The target is a STAS domain protein from Planctomycetota. Its binding site combines a loop at L51 to D53, the helical residues S54 and C57, and a largely helical stretch from L82 to E94. The binder is a nanobody, numbered sequentially along its chain. All complexes are modelled, and the outcomes drawn from them are predictions, not measurements.

Target: MVTTTTQGAVAVLAVDAPLNAESSDALRSAVEALPRIGRPQLVIDLSGVPLIDSAGCEALLDVRDSVCDIGGACCLAGVAPLCRDILWAAGLDEGFDVFQGTKEAVASYAR

Starting binder: DVQLQESGGGSVQAGGSLTLSCTASGLDFRLYIMGWYRQAPGKERELIATILPDGKPRYKDSVQGRFIITRDNTGDNTKSTVTLQMNRLKPEDTAVYYCNTYNMRTGLQTWGQGTRVTVSS

Co-folded model of the target and the binder:
Amino acid sequence: MVTTTTQGAVAVLAVDAPLNAESSDALRSAVEALPRIGRPQLVIDLSGVPLIDSAGCEALLDVRDSVCDIGGACCLAGVAPLCRDILWAAGLDEGFDVFQGTKEAVASYAR
Amino acid sequence: DVQLQESGGGSVQAGGSLTLSCTASGLDFRLYIMGWYRQAPGKERELIATILPDGKPRYKDSVQGRFIITRDNTGDNTKSTVTLQMNRLKPEDTAVYYCNTYNMRTGLQTWGQGTRVTVSS
């Protein structure tokens, strides 16, 4: 389940399921559905994600790359301990700013 | 179903070395990240080292330069042995060490039973 909300100019995509092939497709679709007004500022909220598999890792990178390719930015919020360890082991932690929650992540775009 | 067999713990004086071993058996270990966690008394279990299917290791700062993780898969990839060589041990390395596997296709974790390491000053 991927839910899109907007906080000011920031799009918050909340995933409420394991991040696997199916939910990754939903995440990519939600990103494609975002309005293309200016440079996108994106938060992926992982607080509802209990685990991430390889398809999920690829989806996070694909979303980041697609957003950055058009001059935007993407960060992660609410990463649970297991998911944090997996992202660390796979080296994805170096490719994202990670925040404790969506409030902090959205605030990071204020500057 | 993945089965883990850990060995190699014990007591050692500060400055000493120990080698931990973990043999995982099951299907196709080309899909697995393997690693070691440790849990000191009164603390949360923490990841300290991982090794990817291709053999690329990563270490937390607290063990970088002192610990070496290596991995050896059988030719048919039905068994994988991960070794943690622990050098220049310190009293703060005292913990129960857990071998862990993570299946990158399914997201499943499997844990070893834990191996006690005690480092005395």
């Amino acid at each position: 389940m991927v839910t899109t909300t907007t906080q000011g100019a920031v799009a918050v995509l909340a995933v409420d399921a394991p991040l696997n092939a199916e939910s990754s497709d939903a995440l990519r679709s939600a990103v494609e559905a975002l309005p293309r007004i200016g440079r996108p500022q994106l938060v992926i909220d992982l607080s509802g994600v209990p685990l991430i598999d390889s398809a999920g890792c690829e989806a996070l990178l694909d979303v980041r790359d697609s957003v950055c390719d058009i001059g935007g930015a993407c960060c992660l919020a609410g990463v649970a301990p297991l998911c944090r360890d997996i992202l660390w082991a796979a080296g994805l932690d170096e490719g994202f700013d990670v925040f404790q929650g969506t409030k902090e992540a959205v605030a990071s775009y204020a500057r | 179903d993945v089965q883990l067999q850990e060995s190699g713990g014990g007591s050692v004086q500060a400055g000493g070395s120990l080698t931990l071993s973990c043999t995982a058996s099951g299907l196709d270990f080309r899909l697995y990240i393997m690693g070691w966690y440790r849990q000191a008394p009164g603390k949360e279990r923490e990841l300290i080292a991982t090794i990817l299917p291709d053999g690329k290791p990563r270490y937390k700062d607290s063990v970088q330069g002192r610990f070496i993780i290596t991995r050896d898969n059988t030719g048919d990839n039905t068994k994988s042995t991960v070794t943690l060589q622990m050098n220049r041990l310190k009293p703060e390395d005292t913990a129960v060490y857990y071998c862990n596997t993570y299946n990158m296709r399914t997201g499943l974790q499997t844990w070893g039973q834990g191996t006690r390491v005690t480092v005395s000053s």

At the start, binder Y37, L47, T50, R58 and K60 gather around target D85 and W88, while binder I33 and T50 lie against target A89. CDR3 reaches target I52, S54, L82 and I86. Each mutant is made from, and compared with, the best design so far, called the template.

## Mutant 1: L31Y, R105Q

After L31Y and R105Q, the binder is predicted to hold the target more tightly than the starting design does. Position 31 in CDR1 has no steady contact before or after. In CDR3, R105 grazes target D53 and S54, and Q105 only D53. These contacts do not explain the gain, and neither change can be credited alone. Both enter the template.

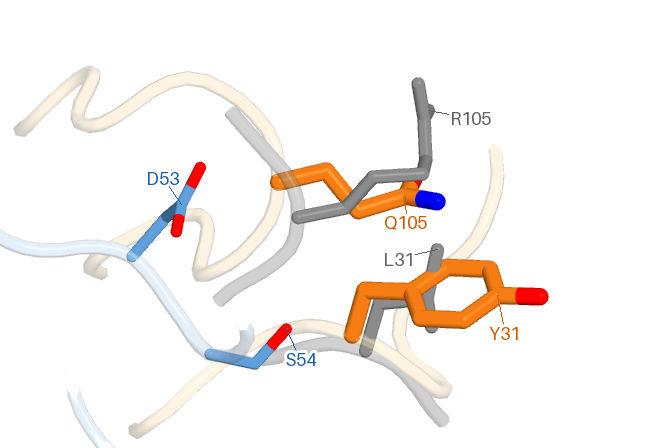
R105Q and L31Y with target D53 and S54; old side chains are gray, new ones orange and target residues blue. These views use one predicted model apiece and draw its polar contacts as dashes; the description keeps to bonds found in a majority of the models.

## Mutant 2: R58M, M104F

For R58M with M104F, the prediction is a loss of affinity. R58 in CDR2 packs against target W88, hydrogen-bonds to its backbone and forms salt bridges with D93 and E94. Uncharged M58 instead rests on target I86 and A89 in a shifted pose. In CDR3, M104 lies against target D53 and S54 and shares a backbone hydrogen bond with S54, whereas F104 only brushes P50 and L82. Either loss could be responsible.

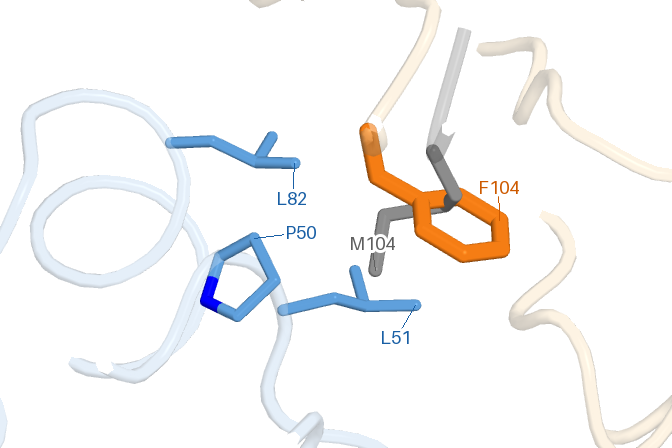
M104F near target P50, L51 and L82, with the old binder laid onto the new pose.

## Mutant 3: R58E

For the binder carrying R58E, predicted association is strongly disfavored relative to the template. No reliable pose emerges. Glutamate puts a negative charge where arginine pairs with target D93 and E94, probably turning attraction into repulsion.

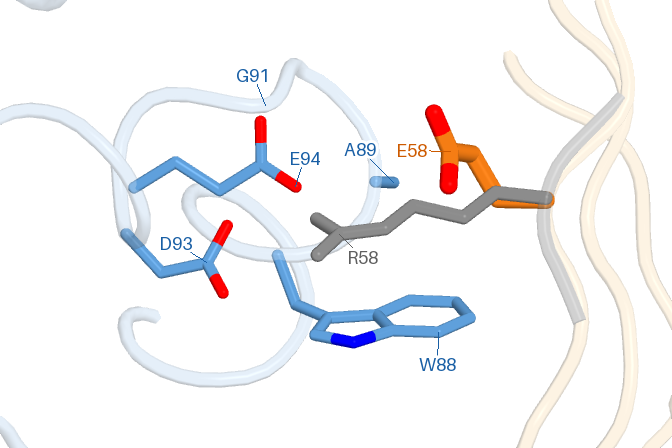
R58E laid onto the template's pose, near target W88, D93 and E94.

## Mutant 4: R58K, Y59W

Relative to the template, R58K with Y59W makes a poorer predicted binder. K58 keeps the contacts with target W88 and the salt bridge to D93, but not the one to E94. Binder position 59 only grazes W88 with either ring. Arginine's broad charged tip may span two acids better than lysine's, although Y59W could share the blame.

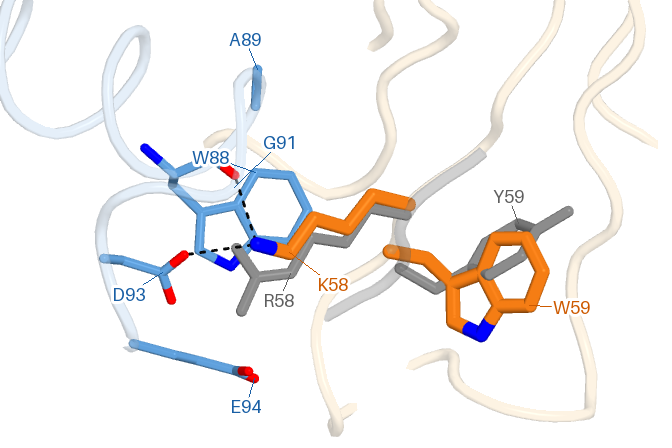
R58K and Y59W near target W88, D93 and E94.

## Mutant 5: R58L, Y102F

With R58L and Y102F, modelled binding gets much worse. In the template, CDR3 residue Y102 hydrogen-bonds to the backbone of target I52 and packs against L82 and I86. The mutant sits differently, with F102 on target D85, I86 and A89, and L58 on target L61. Losing polar anchors at both ends of the site plausibly lets the binder wander.

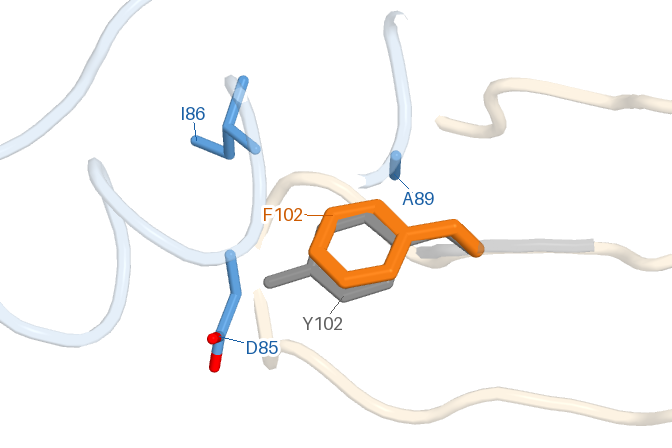
Y102F near target D85, I86 and A89, with the old binder laid onto the new pose.

## Mutant 6: R58S

The call for R58S is that predicted binding is sharply down. The model settles on no clear placement. Serine is short and neutral, so simply losing arginine's reach and charge appears very costly, even without repulsion from target D93 and E94.

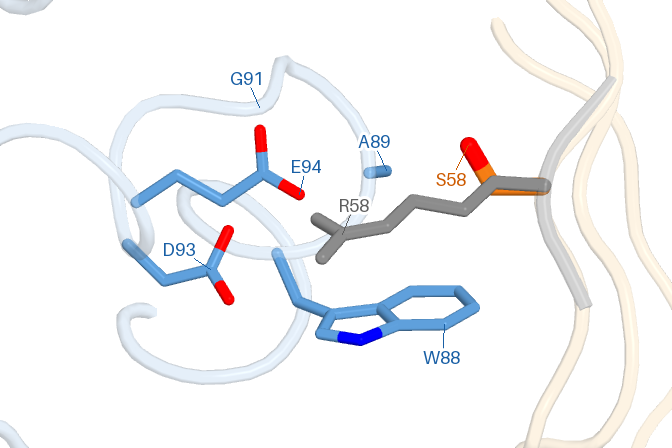
R58S laid onto the template's pose, near target W88, D93 and E94.

## Mutant 7: M104R

After M104R, the binder is expected to hold the target far more loosely than the template does. R104 only skims target D53 and S54, without methionine's packing or the backbone hydrogen bond. No salt bridge forms with D53, suggesting that a nearby acid is not enough to accommodate arginine.

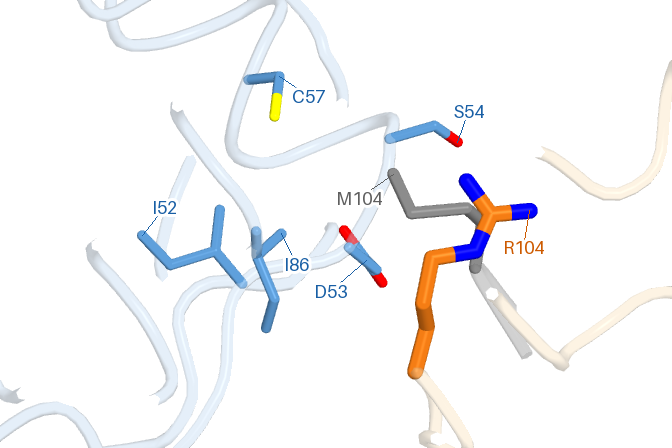
M104R near target I52, D53 and S54.

## Mutant 8: T50N

T50N brings a large predicted loss of affinity. In CDR2, N50 lies against target W88 and A89 just as threonine does. Elsewhere, binder M104 gains a hydrogen bond to target S54 and binder Y102 leaves target L82. The contacts hardly account for so large a drop, but a polar amide may suit this nonpolar patch less well than threonine with its methyl group.

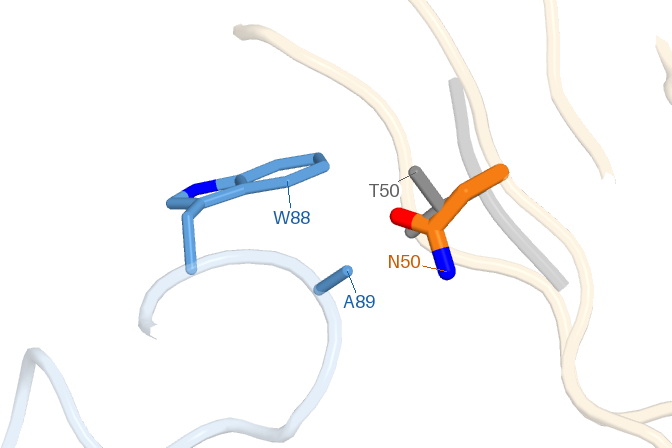
T50N beside target W88 and A89.

## Mutant 9: M104R, Q105R

With M104R and Q105R, modelled association is strongly disfavored relative to the template. This time R104 keeps the backbone hydrogen bond with target S54 and adds a second bond, but methionine's packing is gone and binder Y102 again leaves target L82. R105 merely grazes target D53 and S54. Arginine at 104 thus fares badly with or without the backbone bond, which points to the side chain itself.

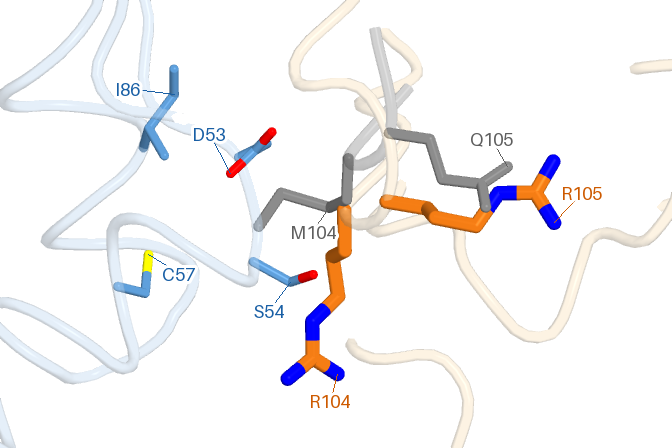
M104R and Q105R near target D53 and S54.

## Mutant 10: R58Y

Compared with the template, R58Y makes a much poorer predicted binder, with no dependable pose. Tyrosine could in principle stack on target W88, but it cannot form salt bridges with D93 and E94. Bulk seems no substitute for charge.

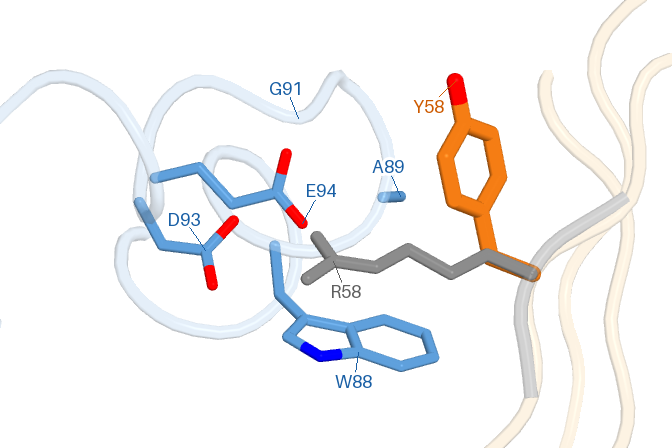
R58Y laid onto the template's pose, near target W88, D93 and E94.

## Mutant 11: Y102F, M104N

When Y102F is paired with M104N, predicted binding gets worse. Lacking the hydroxyl, F102 loses the hydrogen bond to target I52 and packs against L82 alone. The shorter N104 only brushes target L51 to S54, with no backbone bond, and binder Y37 stops packing against target D85. CDR3 appears less well anchored, though the two effects cannot be separated.

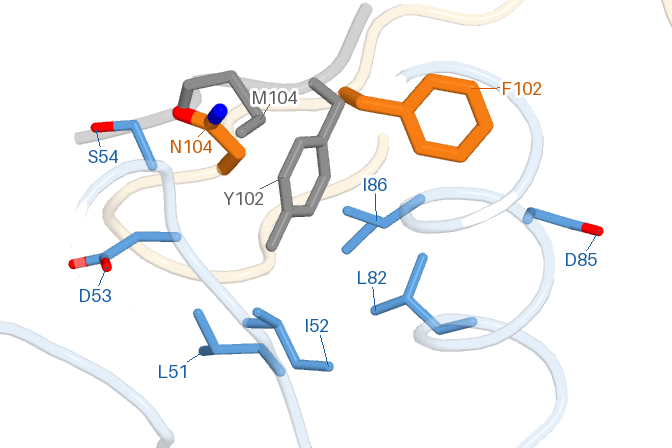
Y102F and M104N near target I52, S54, L82 and I86.

## Mutant 12: T50M

For T50M, computed binding is down. M50 keeps target W88 and A89 and extends to D85, and binder L52 now packs against target A89. However, binder M104 loses its backbone bond with target S54. The longer side chain may nudge the binder out of register, so added contact need not mean a better fit.

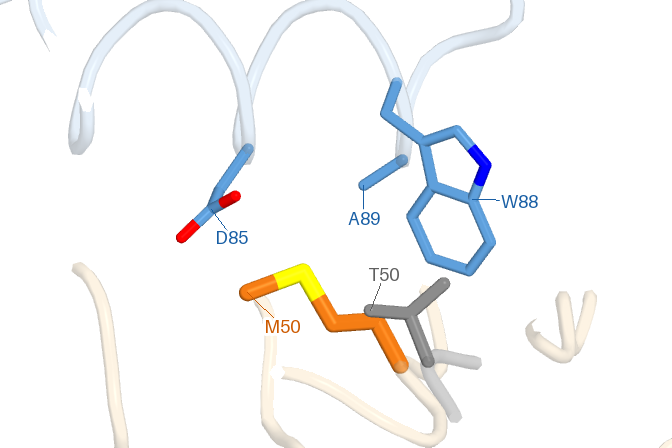
T50M beside target D85, W88 and A89.

## Mutant 13: Y102D, M104L

After Y102D and M104L, the binder is predicted to hold on far more loosely than the template, and no convincing complex forms. Aspartate replaces a ring that rests on target L82 and I86 with a small charged group, a likely mismatch. The part played by leucine near target S54 is unresolved.

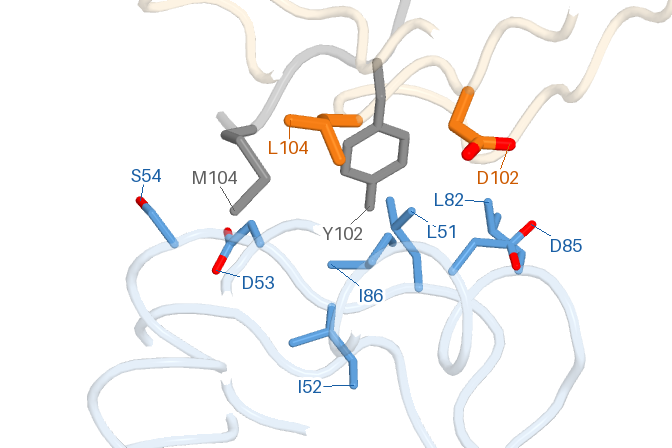
Y102D and M104L near target I52, S54, L82 and I86.

## Mutant 14: R58T, Y59R

The prediction for R58T with Y59R is a large loss of affinity, and the pose is uncertain. Threonine cannot form the salt bridges to target D93 and E94. An arginine next door does not compensate, perhaps because position 59, where tyrosine only grazes target W88, points the wrong way.

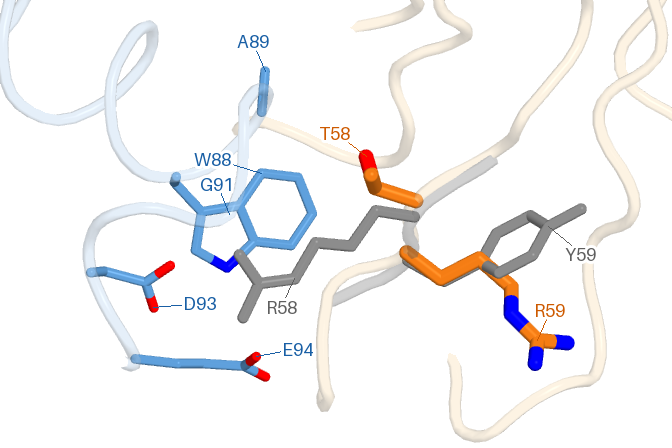
R58T and Y59R laid onto the template's pose, near target W88, D93 and E94.

## Mutant 15: R58L, Y102M

For the binder carrying R58L and Y102M, predicted association is heavily disfavored relative to the template. No trustworthy pose is found. As in mutant 5, nonpolar side chains replace those that bond to target I52, W88, D93 and E94, and hydrophobic contact alone seems unable to orient the binder.

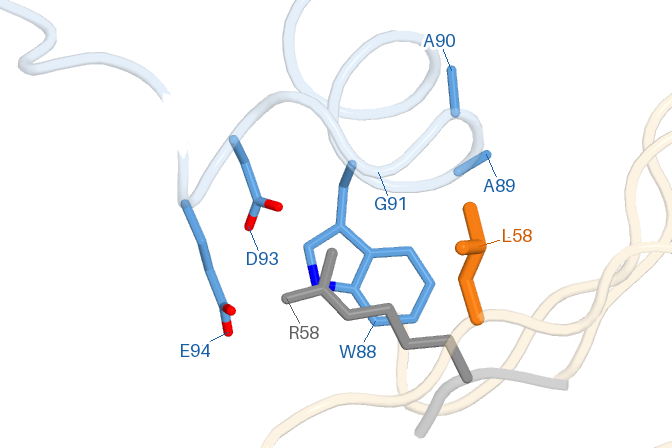
R58L near target W88, D93 and E94.

## Mutant 16: T50K, R58T

Relative to the template, T50K with R58T makes a far poorer predicted binder, again without a well-defined pose. Lysine brings a long, charged side chain to the position facing target W88 and A89, while T58 gives up the salt bridges. Moving the positive charge within CDR2 apparently does not replace R58.

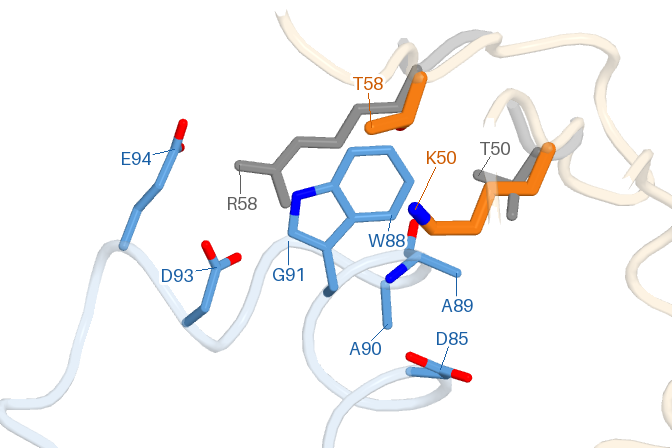
T50K and R58T laid onto the template's pose, near target W88, A89, D93 and E94.

## Mutant 17: L52K, Q109L

With L52K and Q109L, modelled binding gets better. In CDR2, L52 only grazes target A89 and A90, whereas K52 packs against A90 and hydrogen-bonds to its backbone, a fitting partner for an amine at a helix end. In CDR3, Q109 touches target L82, and L109 covers both L82 and I86, matching their nonpolar character. Binder Y102 leaves L82, and binder M104 trades packing on target S54 for another hydrogen bond. Either change may drive the gain, and both join the template.

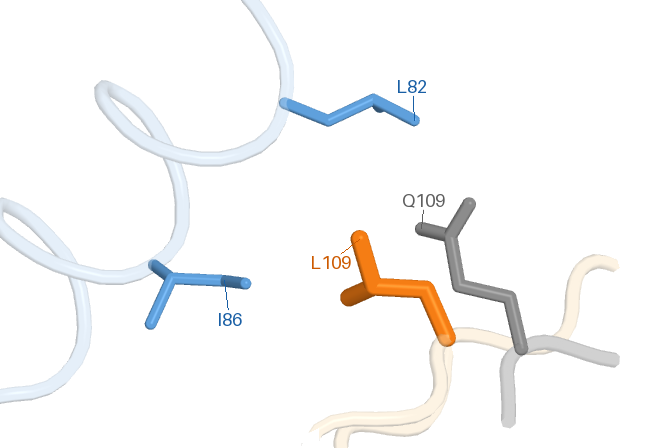
Q109L beside target L82 and I86.

## Mutant 18: M104Q

The call for M104Q is that predicted binding is up. Q104 makes the same two backbone-mediated hydrogen bonds with target S54 as M104 does in this template, so the contacts leave the gain unexplained. Neutral, polar glutamine is close to methionine in length and may suit a position that no longer packs against the target. The change is carried forward.

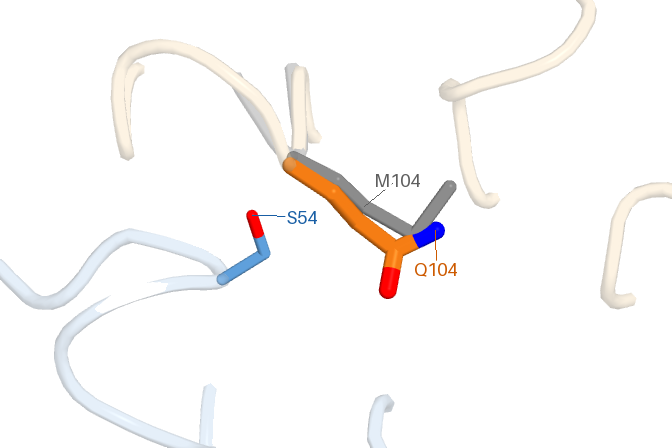
M104Q beside target S54.

## Mutant 19: G107F

After G107F, the binder is expected to hold the target much more loosely than the template does. G107 in CDR3 lies just within reach of target L51, I52, D53 and I86. F107 packs against I52 and D53, but binder Q104 loses both bonds to target S54 and binder L109 loses target I86. The ring probably wedges the loop away from the surface.

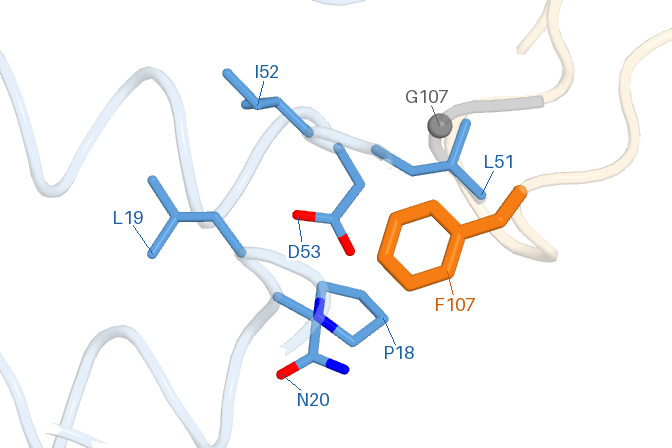
G107F near target L51, I52 and D53.

## What the target favors

The best design is mutant 18, which carries L31Y, L52K, M104Q, R105Q and Q109L. Its modelled interface is confident, and it is predicted to bind far better than the starting design.

Final binder: DVQLQESGGGSVQAGGSLTLSCTASGLDFRYYIMGWYRQAPGKERELIATIKPDGKPRYKDSVQGRFIITRDNTGDNTKSTVTLQMNRLKPEDTAVYYCNTYNQQTGLLTWGQGTRVTVSS

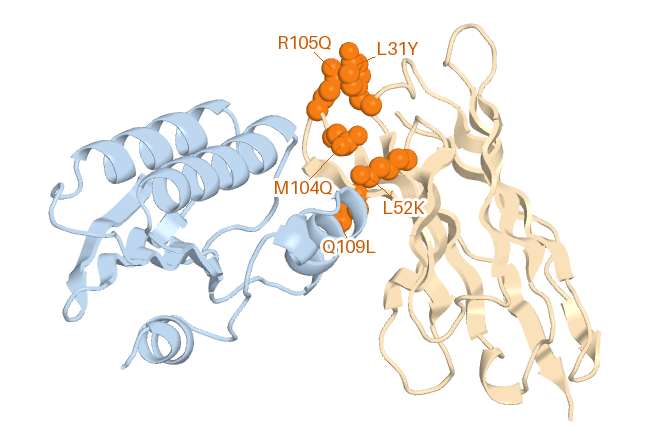
The final complex, with the target pale blue, the binder pale orange and side chains that differ from the start as orange spheres.

The predictions favor polar anchors at both ends of a largely nonpolar patch. At one end, binder position 58 calls for arginine, which engages target W88, D93 and E94; every mutant replacing it fares worse. At the other, they favor tyrosine at 102 for the backbone of target I52, although it is never changed alone, and glutamine at 104 beside target S54.

Between them, compact T50 suits target W88 and A89. Binder K52 at target A90 and L109 on target L82 and I86 are favored as a pair. Binder I33, Y37, L47, K60 and W111 complete the interface but are untested.

The changes to avoid, by these predictions, are loss or reversal of the charge at 58, arginine at 104, longer or more polar side chains at 50, and a bulky ring in place of G107.